# Substitutions in a minibinder against a Myotis lithostathine-like protein

A lone arginine stands out in the largely uncharged site on this target, a lithostathine-like protein from Myotis. It sits in a loop, alongside a short strand and helical surfaces rich in hydrophobic side chains. The binder has 72 residues and three helices. All structures and binding outcomes here are computed predictions, and none comes from an assay.

Target: RDTMLPPMALPRMSWMLLSCLMLLSQVQGEDTKEESLPKISCPKGSYVFRSHCYALFRTAKTWPDADLTCQKRYSGFLASVLSGAEASFLASLVKNNLNTCDYVWIGLHDPTEGLEPNADGWEWSNRDVMNYSAWEKDPASIPTSGHCGSLSQNSGYLFWKDYNCNEKLAYVCKFKG

Starting binder: QEETEEEKEFRAVLEIMKLIAQNDEQAKIYAEVFQQLFDKYKNASDENKKEYREDLIEVFEIFYLYVKRKNQ

Here is the predicted structure of the unmutated complex.
Amino acid sequence: RDTMLPPMALPRMSWMLLSCLMLLSQVQGEDTKEESLPKISCPKGSYVFRSHCYALFRTAKTWPDADLTCQKRYSGFLASVLSGAEASFLASLVKNNLNTCDYVWIGLHDPTEGLEPNADGWEWSNRDVMNYSAWEKDPASIPTSGHCGSLSQNSGYLFWKDYNCNEKLAYVCKFKG
Amino acid sequence: QEETEEEKEFRAVLEIMKLIAQNDEQAKIYAEVFQQLFDKYKNASDENKKEYREDLIEVFEIFYLYVKRKNQ
């Protein structure tokens, strides 16, 4: 993946500060015609983070219906959360757009409905690898956990809460632009 | 309790990001993400600081590209 910032041979900290100062200076007009920034194109009303677009939907749906709605977009599913940076981005995004919602659907679900020991049946609907975990409370420790996953307002939308898949909630789609 | 030089630079970048983002809701989201990661970075063990540092740089890069393209 190419970066438009200088390569790692330069101190990245100095580059960051210089870049901020350049943006502040209101540099106007065009500086170079060879600029070839990577195109990150997301439809109007959606938000870019890394190589994906994210759209939020306030009209509440059950988890399966929400995921089907997300699938109408290219490579679309309810959002997976694969890193702390992505978690922070989603939390800020949801907080700024859906802050009145106690819970917001993401792509977590357990198709085994608790039959797999140690909550090992949980997966992302888009089949991303489950290498990052941010459970508010480990579902393996909950006697009657829900089998779908949400972001909770009580955690500032940073942590995951198991929830009843048949409840209708607002949701976040993750897709390719 | 003194901030390291790296912490001082991240803090300076964050403050400038907030200034740039004042009238741009999407840029504010990236600045908020940077703020949250910076707080985690400051409180992390030495082992975990490396991952947070890389996350901070990556979020800044996304912010930079977004603002640069918006100003084109």

Each trial makes substitutions in the parent, the best binder so far, and is compared with it.

## 1. L19E + L65E

Relative to the parent, L19E + L65E seems to leave predicted complex formation about unchanged. Helix 1 position 19 goes from grazing target L24 to resting against it, while helix 3 position 65 makes no lasting contact either way. Both appear to tolerate charge, but the parent stays.

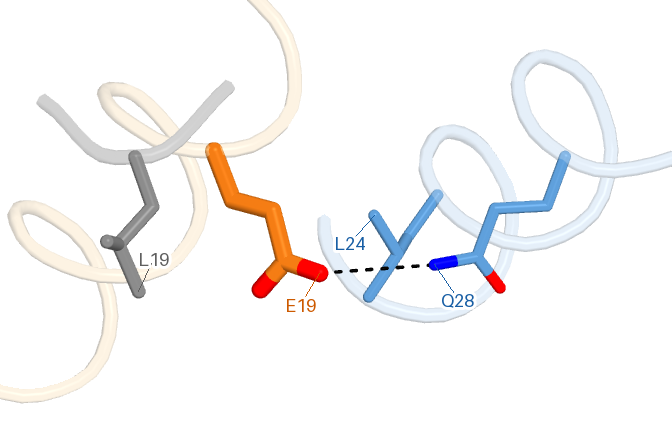
L19E beside target L24 and Q28, with the old side chain gray, the new one orange and target residues blue. Dashes in these pictures mark polar contacts in a single prediction; the text counts only contacts that most of the models share.

## 2. V33I + R69K

Variant V33I + R69K is predicted to lower affinity and is dropped. In the parent, helix 2 V33 lies against target S88 and F89, and helix 3 R69 brushes target K39 and I40. The variant cannot be placed reliably, so its contacts offer no explanation.

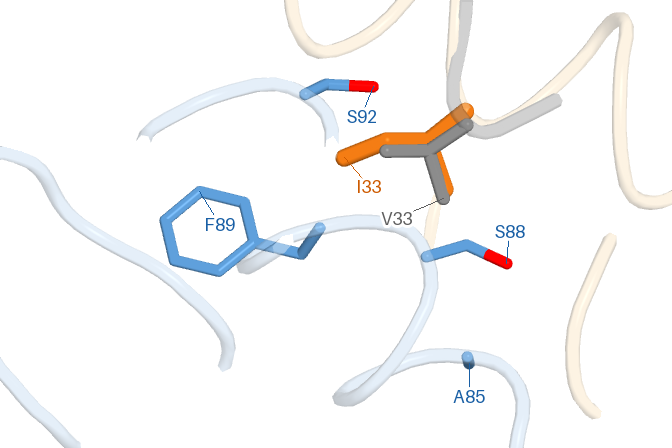
V33I with target A85, S88, F89 and S92.

## 3. L19S + K68L

The computed outcome for L19S + K68L is positive for binding, and both are carried forward. Position 19 still only skims target L24. On helix 3, K68 hardly reaches target L23, whereas L68 meets target L37. Pairing two leucines plausibly outweighs a few contacts lost along helix 2, though neither substitution is tested alone.

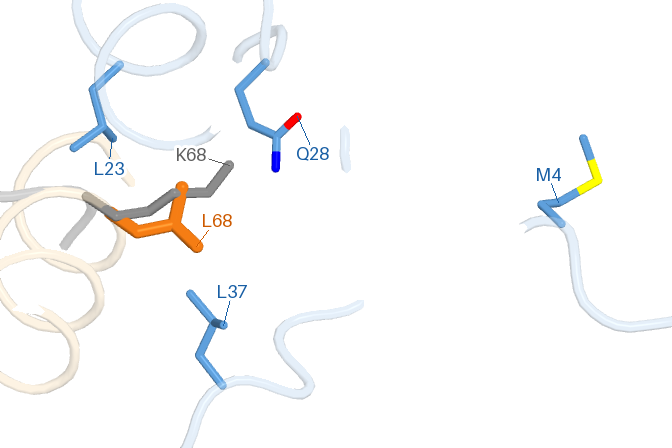
K68L with target M4, L23, Q28 and L37.

## 4. I29L + S45D

With I29L + S45D in place, the target is predicted to be engaged far better, making this the new parent. On helix 2, L29 keeps isoleucine's contacts with target Y47 and F89 and adds target S92 and L93. Leucine branches farther from the backbone, which may suit this hydrophobic patch. Loop position 45 stays clear of the target, but an indirect contribution remains possible.

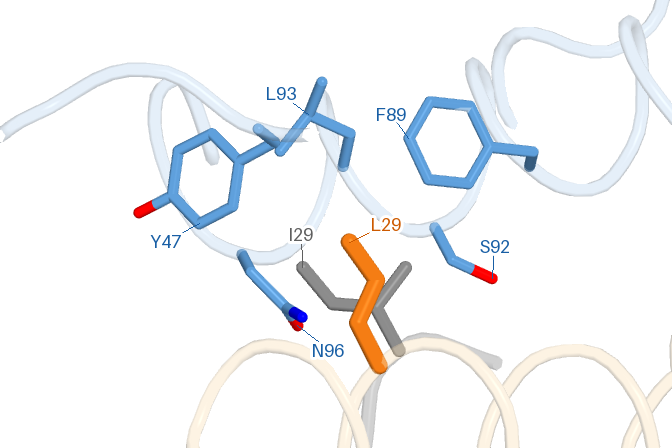
I29L with target Y47, F89, S92, L93 and N96.

## 5. Y30L + E61I

There is reason to expect that Y30L + E61I makes binding far weaker, so the parent stays. On helix 2, L30 still touches target F89 but lacks the hydroxyl for tyrosine's hydrogen bond to the target V48 backbone. Helix 3 position 61 also loses target W15. Either loss could matter.

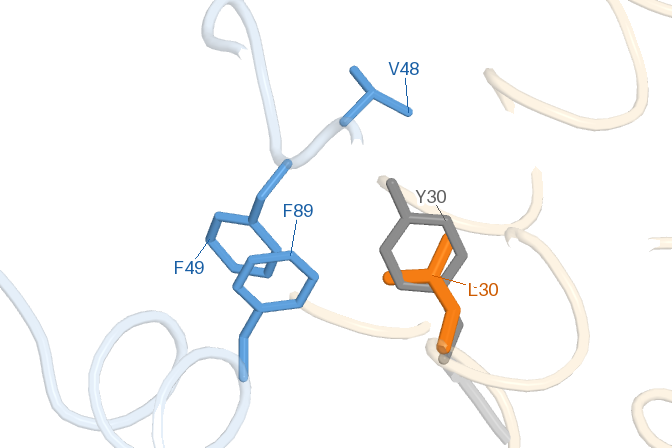
Y30L with target V48, F49 and F89.

## 6. I16A + L65V

The binder bearing I16A + L65V underperforms the parent in prediction and is set aside. Helix 1 I16 spans target C20 and L24, whereas alanine reaches only C20. Binder positions 65 and 69 both lose target L37. The smaller side chains probably leave hydrophobic surface uncovered.

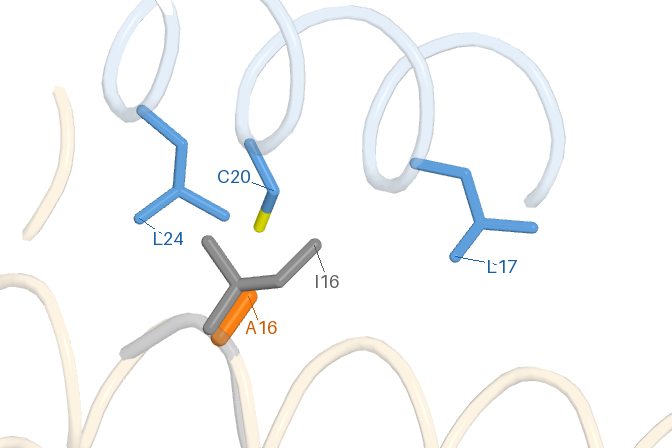
I16A with target L17, C20 and L24.

## 7. E32A + E58R

E32A + E58R seems to strongly disfavor the modelled complex and is discarded. In the parent, helix 2 E32 hydrogen-bonds to target N96, and helix 3 E58 forms a salt bridge with target R50. No reliable arrangement emerges for the variant. Alanine cannot make that hydrogen bond and arginine would plausibly repel R50, but their effects are not separated.

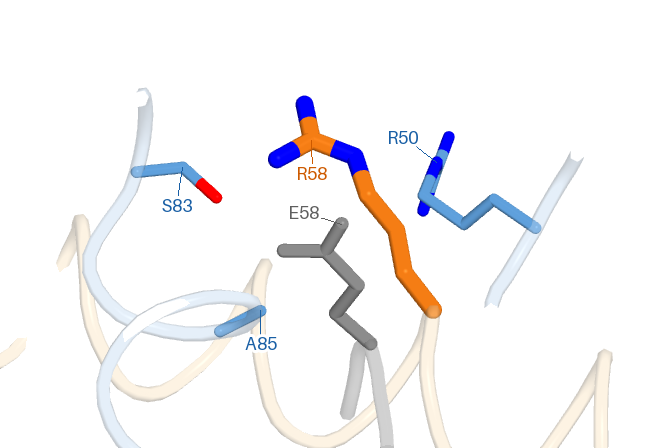
E58R with target R50, S83 and A85.

## 8. V33L + I62T

Variant V33L + I62T is predicted to lower affinity sharply and is not kept. L33 retains target S88 and F89, and helix 3 T62 retains target F49 and R50. Binder E58 and E61 gain contacts, but binder Q26 and L29 lose target Y47. Extra bulk at 33 may displace helix 2, or threonine may be too polar beside F49.

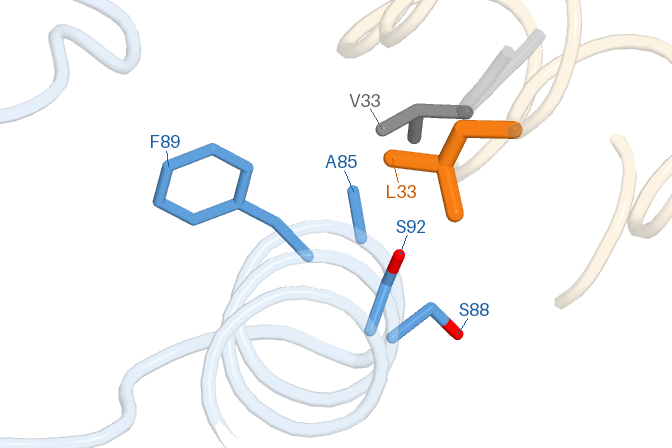
V33L with target A85, S88, F89 and S92.

## 9. I20L

The computed outcome for I20L is essentially flat for binding, and the parent stays. This helix 1 position keeps target L23 and L24 and adds target V27, while binder R69 loses target L37. Either aliphatic shape appears acceptable here.

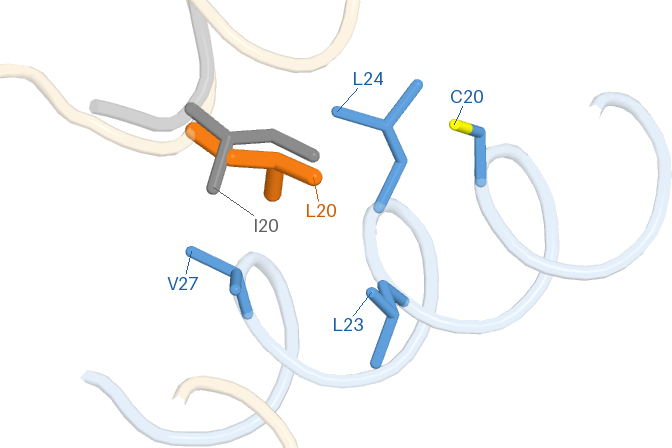
I20L with target C20, L23, L24 and V27.

## 10. E9S + R69K

With E9S + R69K in place, predicted engagement is worse, and neither is retained. Helix 1 position 9 keeps target M13 but loses its hydrogen bond to the target S14 backbone. R69 touches target L37 and hydrogen-bonds to the target P38 backbone, whereas K69 only lies against target K39. Positive charge alone may not replace arginine's reach and bonding geometry.

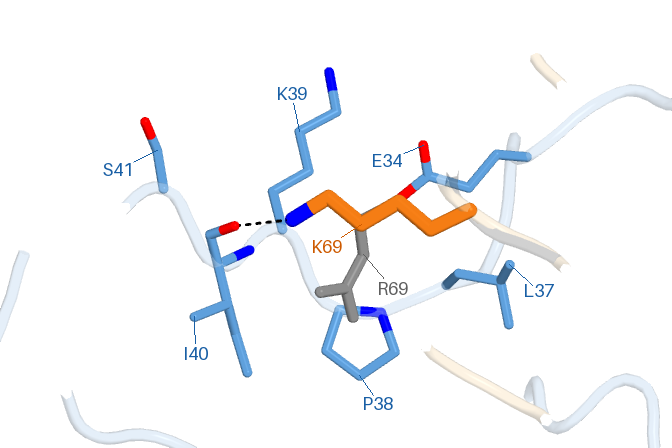
R69K with target L37, P38, K39 and I40.

## 11. E32R + Y64W

E32R + Y64W can be expected to weaken binding, so the parent stands. R32 still touches target N96 but hydrogen-bonds to target S92 instead, and binder Q36 loses its own bond to that serine. Helix 3 W64 covers target S19 and L23, as tyrosine does. The altered hydrogen bonding may be the cost, though the larger ring could also contribute.

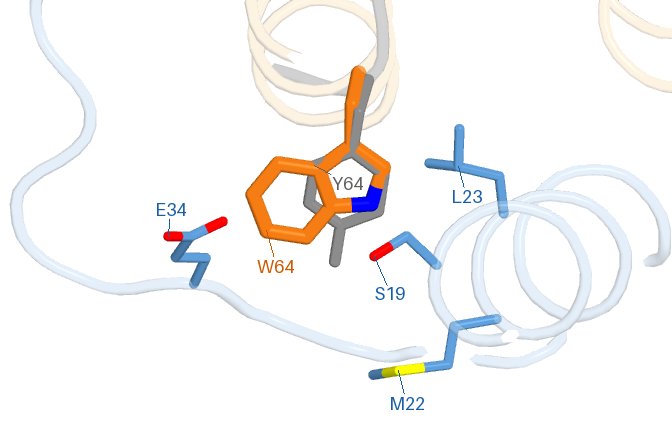
Y64W with target S19, M22, L23 and E34.

## 12. Q26N

The binder bearing Q26N is predicted to outperform the parent and replaces it. Both amides at this helix 2 position contact target Y47 and V48 and hydrogen-bond to the V48 backbone. Binder E9 loses its bond to target S14. These contacts do not explain the gain, although a shorter side chain may have less flexibility to give up on binding.

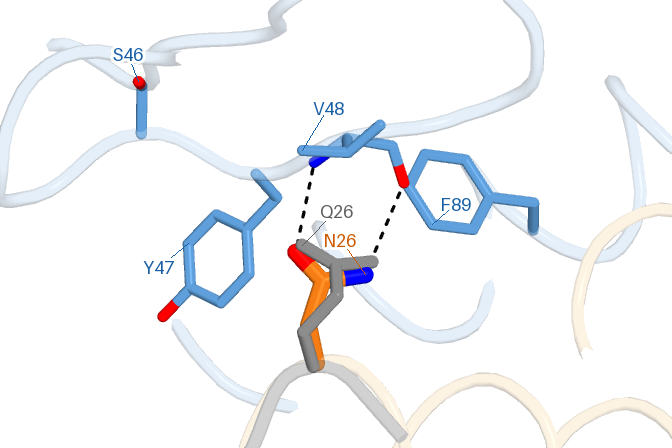
Q26N with target S46, Y47, V48 and F89.

## 13. E32L

Relative to the parent, E32L seems to disfavor the predicted complex and is dropped. Leucine rests against target S92 and N96 but cannot reproduce glutamate's hydrogen bond to N96. This lone substitution suggests that the polar patch prefers an acceptor, consistent with the pairs containing E32A and E32R.

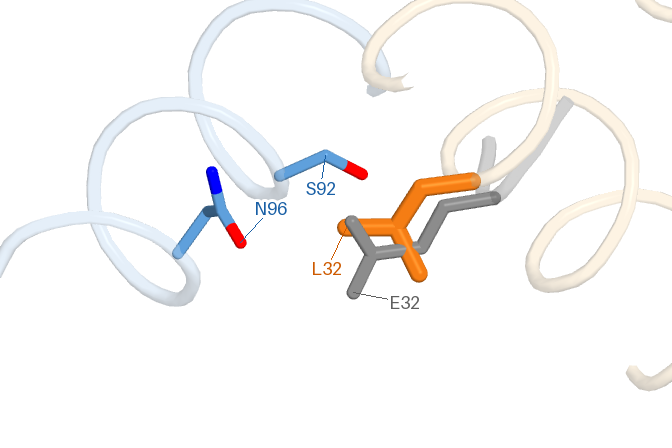
E32L with target S92 and N96.

## 14. L37E

Variant L37E is predicted to be strongly affinity-lowering and is not kept. On binder helix 2, a nonpolar contact with target S88 becomes a hydrogen bond, and binder K40 also bonds to that serine. However, binder D55 and E58 lose contacts with target A85, and binder N26 loses its packing against target V48. The new bonds probably cannot repay partly burying a charge and unsettling the interface.

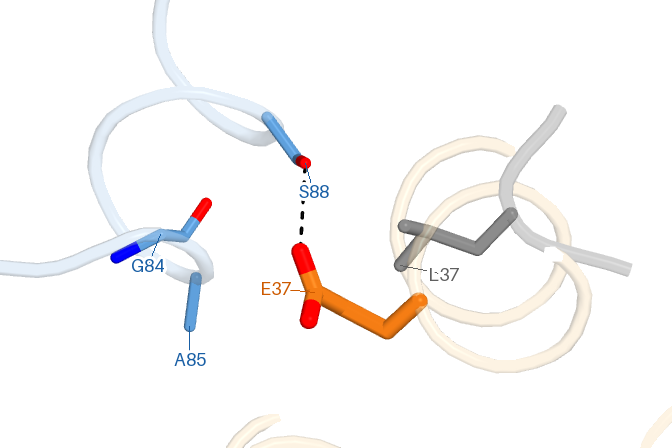
L37E with target G84, A85 and S88.

## 15. I62V

The computed outcome for I62V is positive for binding, and it joins the parent. Valine keeps target F49 and R50, and neighboring binder E61 gains a salt bridge with R50. Trimming one carbon may make room for that pairing while staying nonpolar. The same bridge appears with V33L + I62T, so it is no guarantee of improvement.

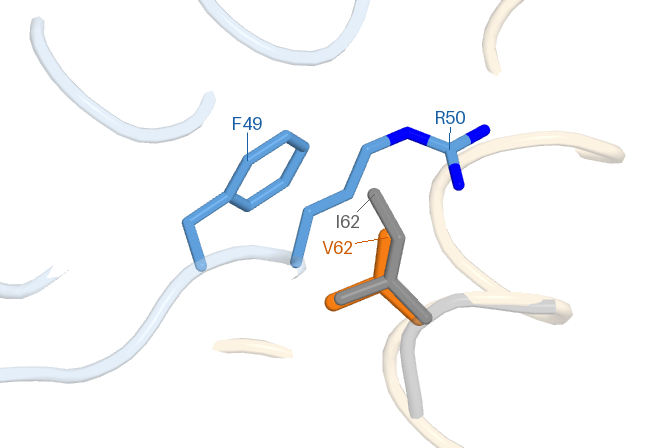
I62V with target F49 and R50.

## 16. I16V + L37F

With I16V + L37F in place, the target is predicted to be engaged less well, and the parent stays. V16 keeps target C20 and L24, while F37 adds target A85 to its contact with target S88. Binder D55 loses target G84 and A85, including a backbone hydrogen bond. The ring may crowd D55 out, though a cost from the smaller valine cannot be excluded.

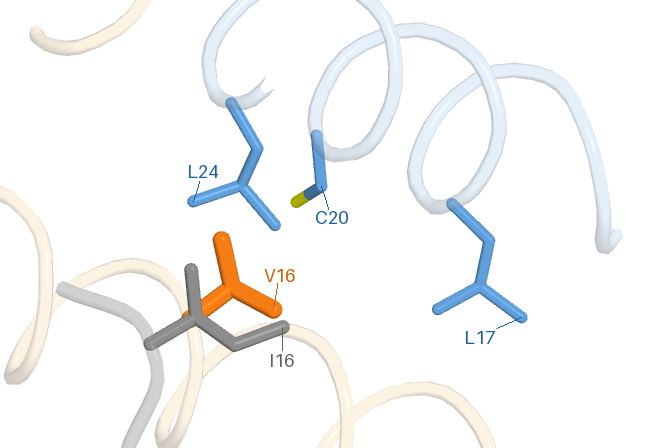
I16V with target L17, C20 and L24.

## 17. F63I + R69F

There is reason to expect weaker binding from F63I + R69F, so neither is adopted. Helix 3 position 63 loses target L23. Position 69 gives up firm contact with target L37 and I40 and its bond to the target P38 backbone, merely grazing that loop. Binder L68 also loses target L23 and L37, suggesting that this end of the helix loosens.

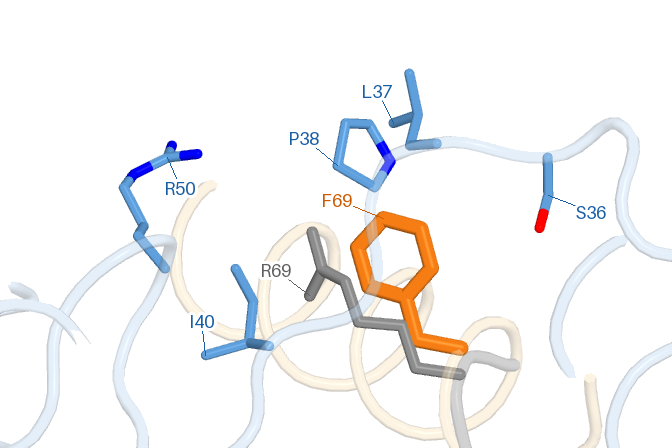
R69F with target S36, L37, P38 and I40.

## 18. Y30R + F63Y

The binder bearing Y30R + F63Y falls far below the parent in prediction and is dropped. In the parent, Y30 links the target V48 backbone with target F89, and F63 meets target L23. The variant's placement is too uncertain to interpret, though both substitutions bring more polar groups toward hydrophobic surfaces.

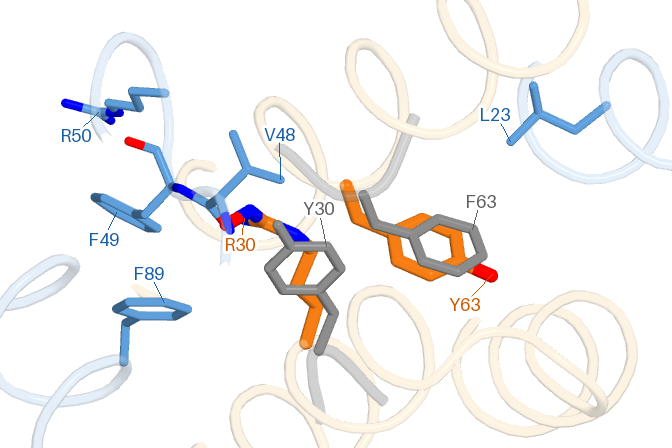
Y30R + F63Y with target L23, V48, F49, R50 and F89.

## What this target wants from a binder

The best design carries L19S + Q26N + I29L + S45D + I62V + K68L. It is predicted to bind far better than the start, with a confidently modelled interface.

Final binder: QEETEEEKEFRAVLEIMKSIAQNDENAKLYAEVFQQLFDKYKNADDENKKEYREDLIEVFEVFYLYVLRKNQ

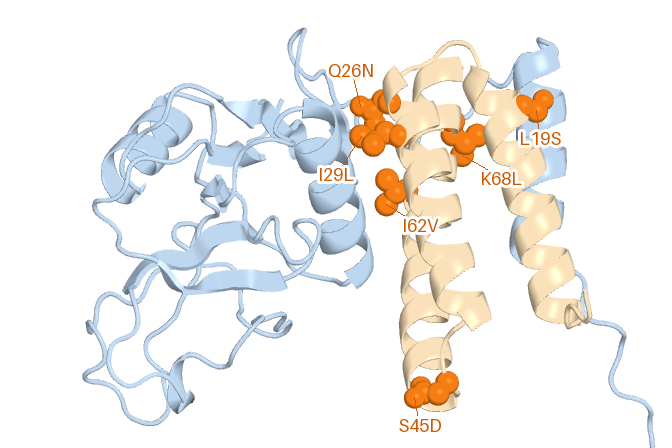
The final complex, with the target pale blue, the binder pale orange and side chains that differ from the start as orange spheres.

The predictions favor hydrophobic cover for the target helix from M16 to L24, supplied by binder F10, V13, I16, F60, F63, Y64 and isoleucine or leucine at 20. On binder helix 2, they favor L29 and V33 against target F89, with leucine at 37 beside target S88. On helix 3, they favor a compact valine at 62 against target F49, and L68 against target L37.

The favored polar contacts are specific. Binder N26 and Y30 hydrogen-bond to the target V48 backbone, E32 to target S92 and N96, D55 to the target A85 backbone and R69 to the target P38 backbone. Binder E58 and E61 pair with target R50.

Single substitutions argue against charge at binder position 37 and a hydrophobic side chain at 32. Paired substitutions argue more tentatively against enlarging binder V33 or L37, shrinking I16, reversing the charge at 58, or replacing Y30, F63 or R69. Added contacts alone do not ensure better predicted binding, especially when others are lost nearby.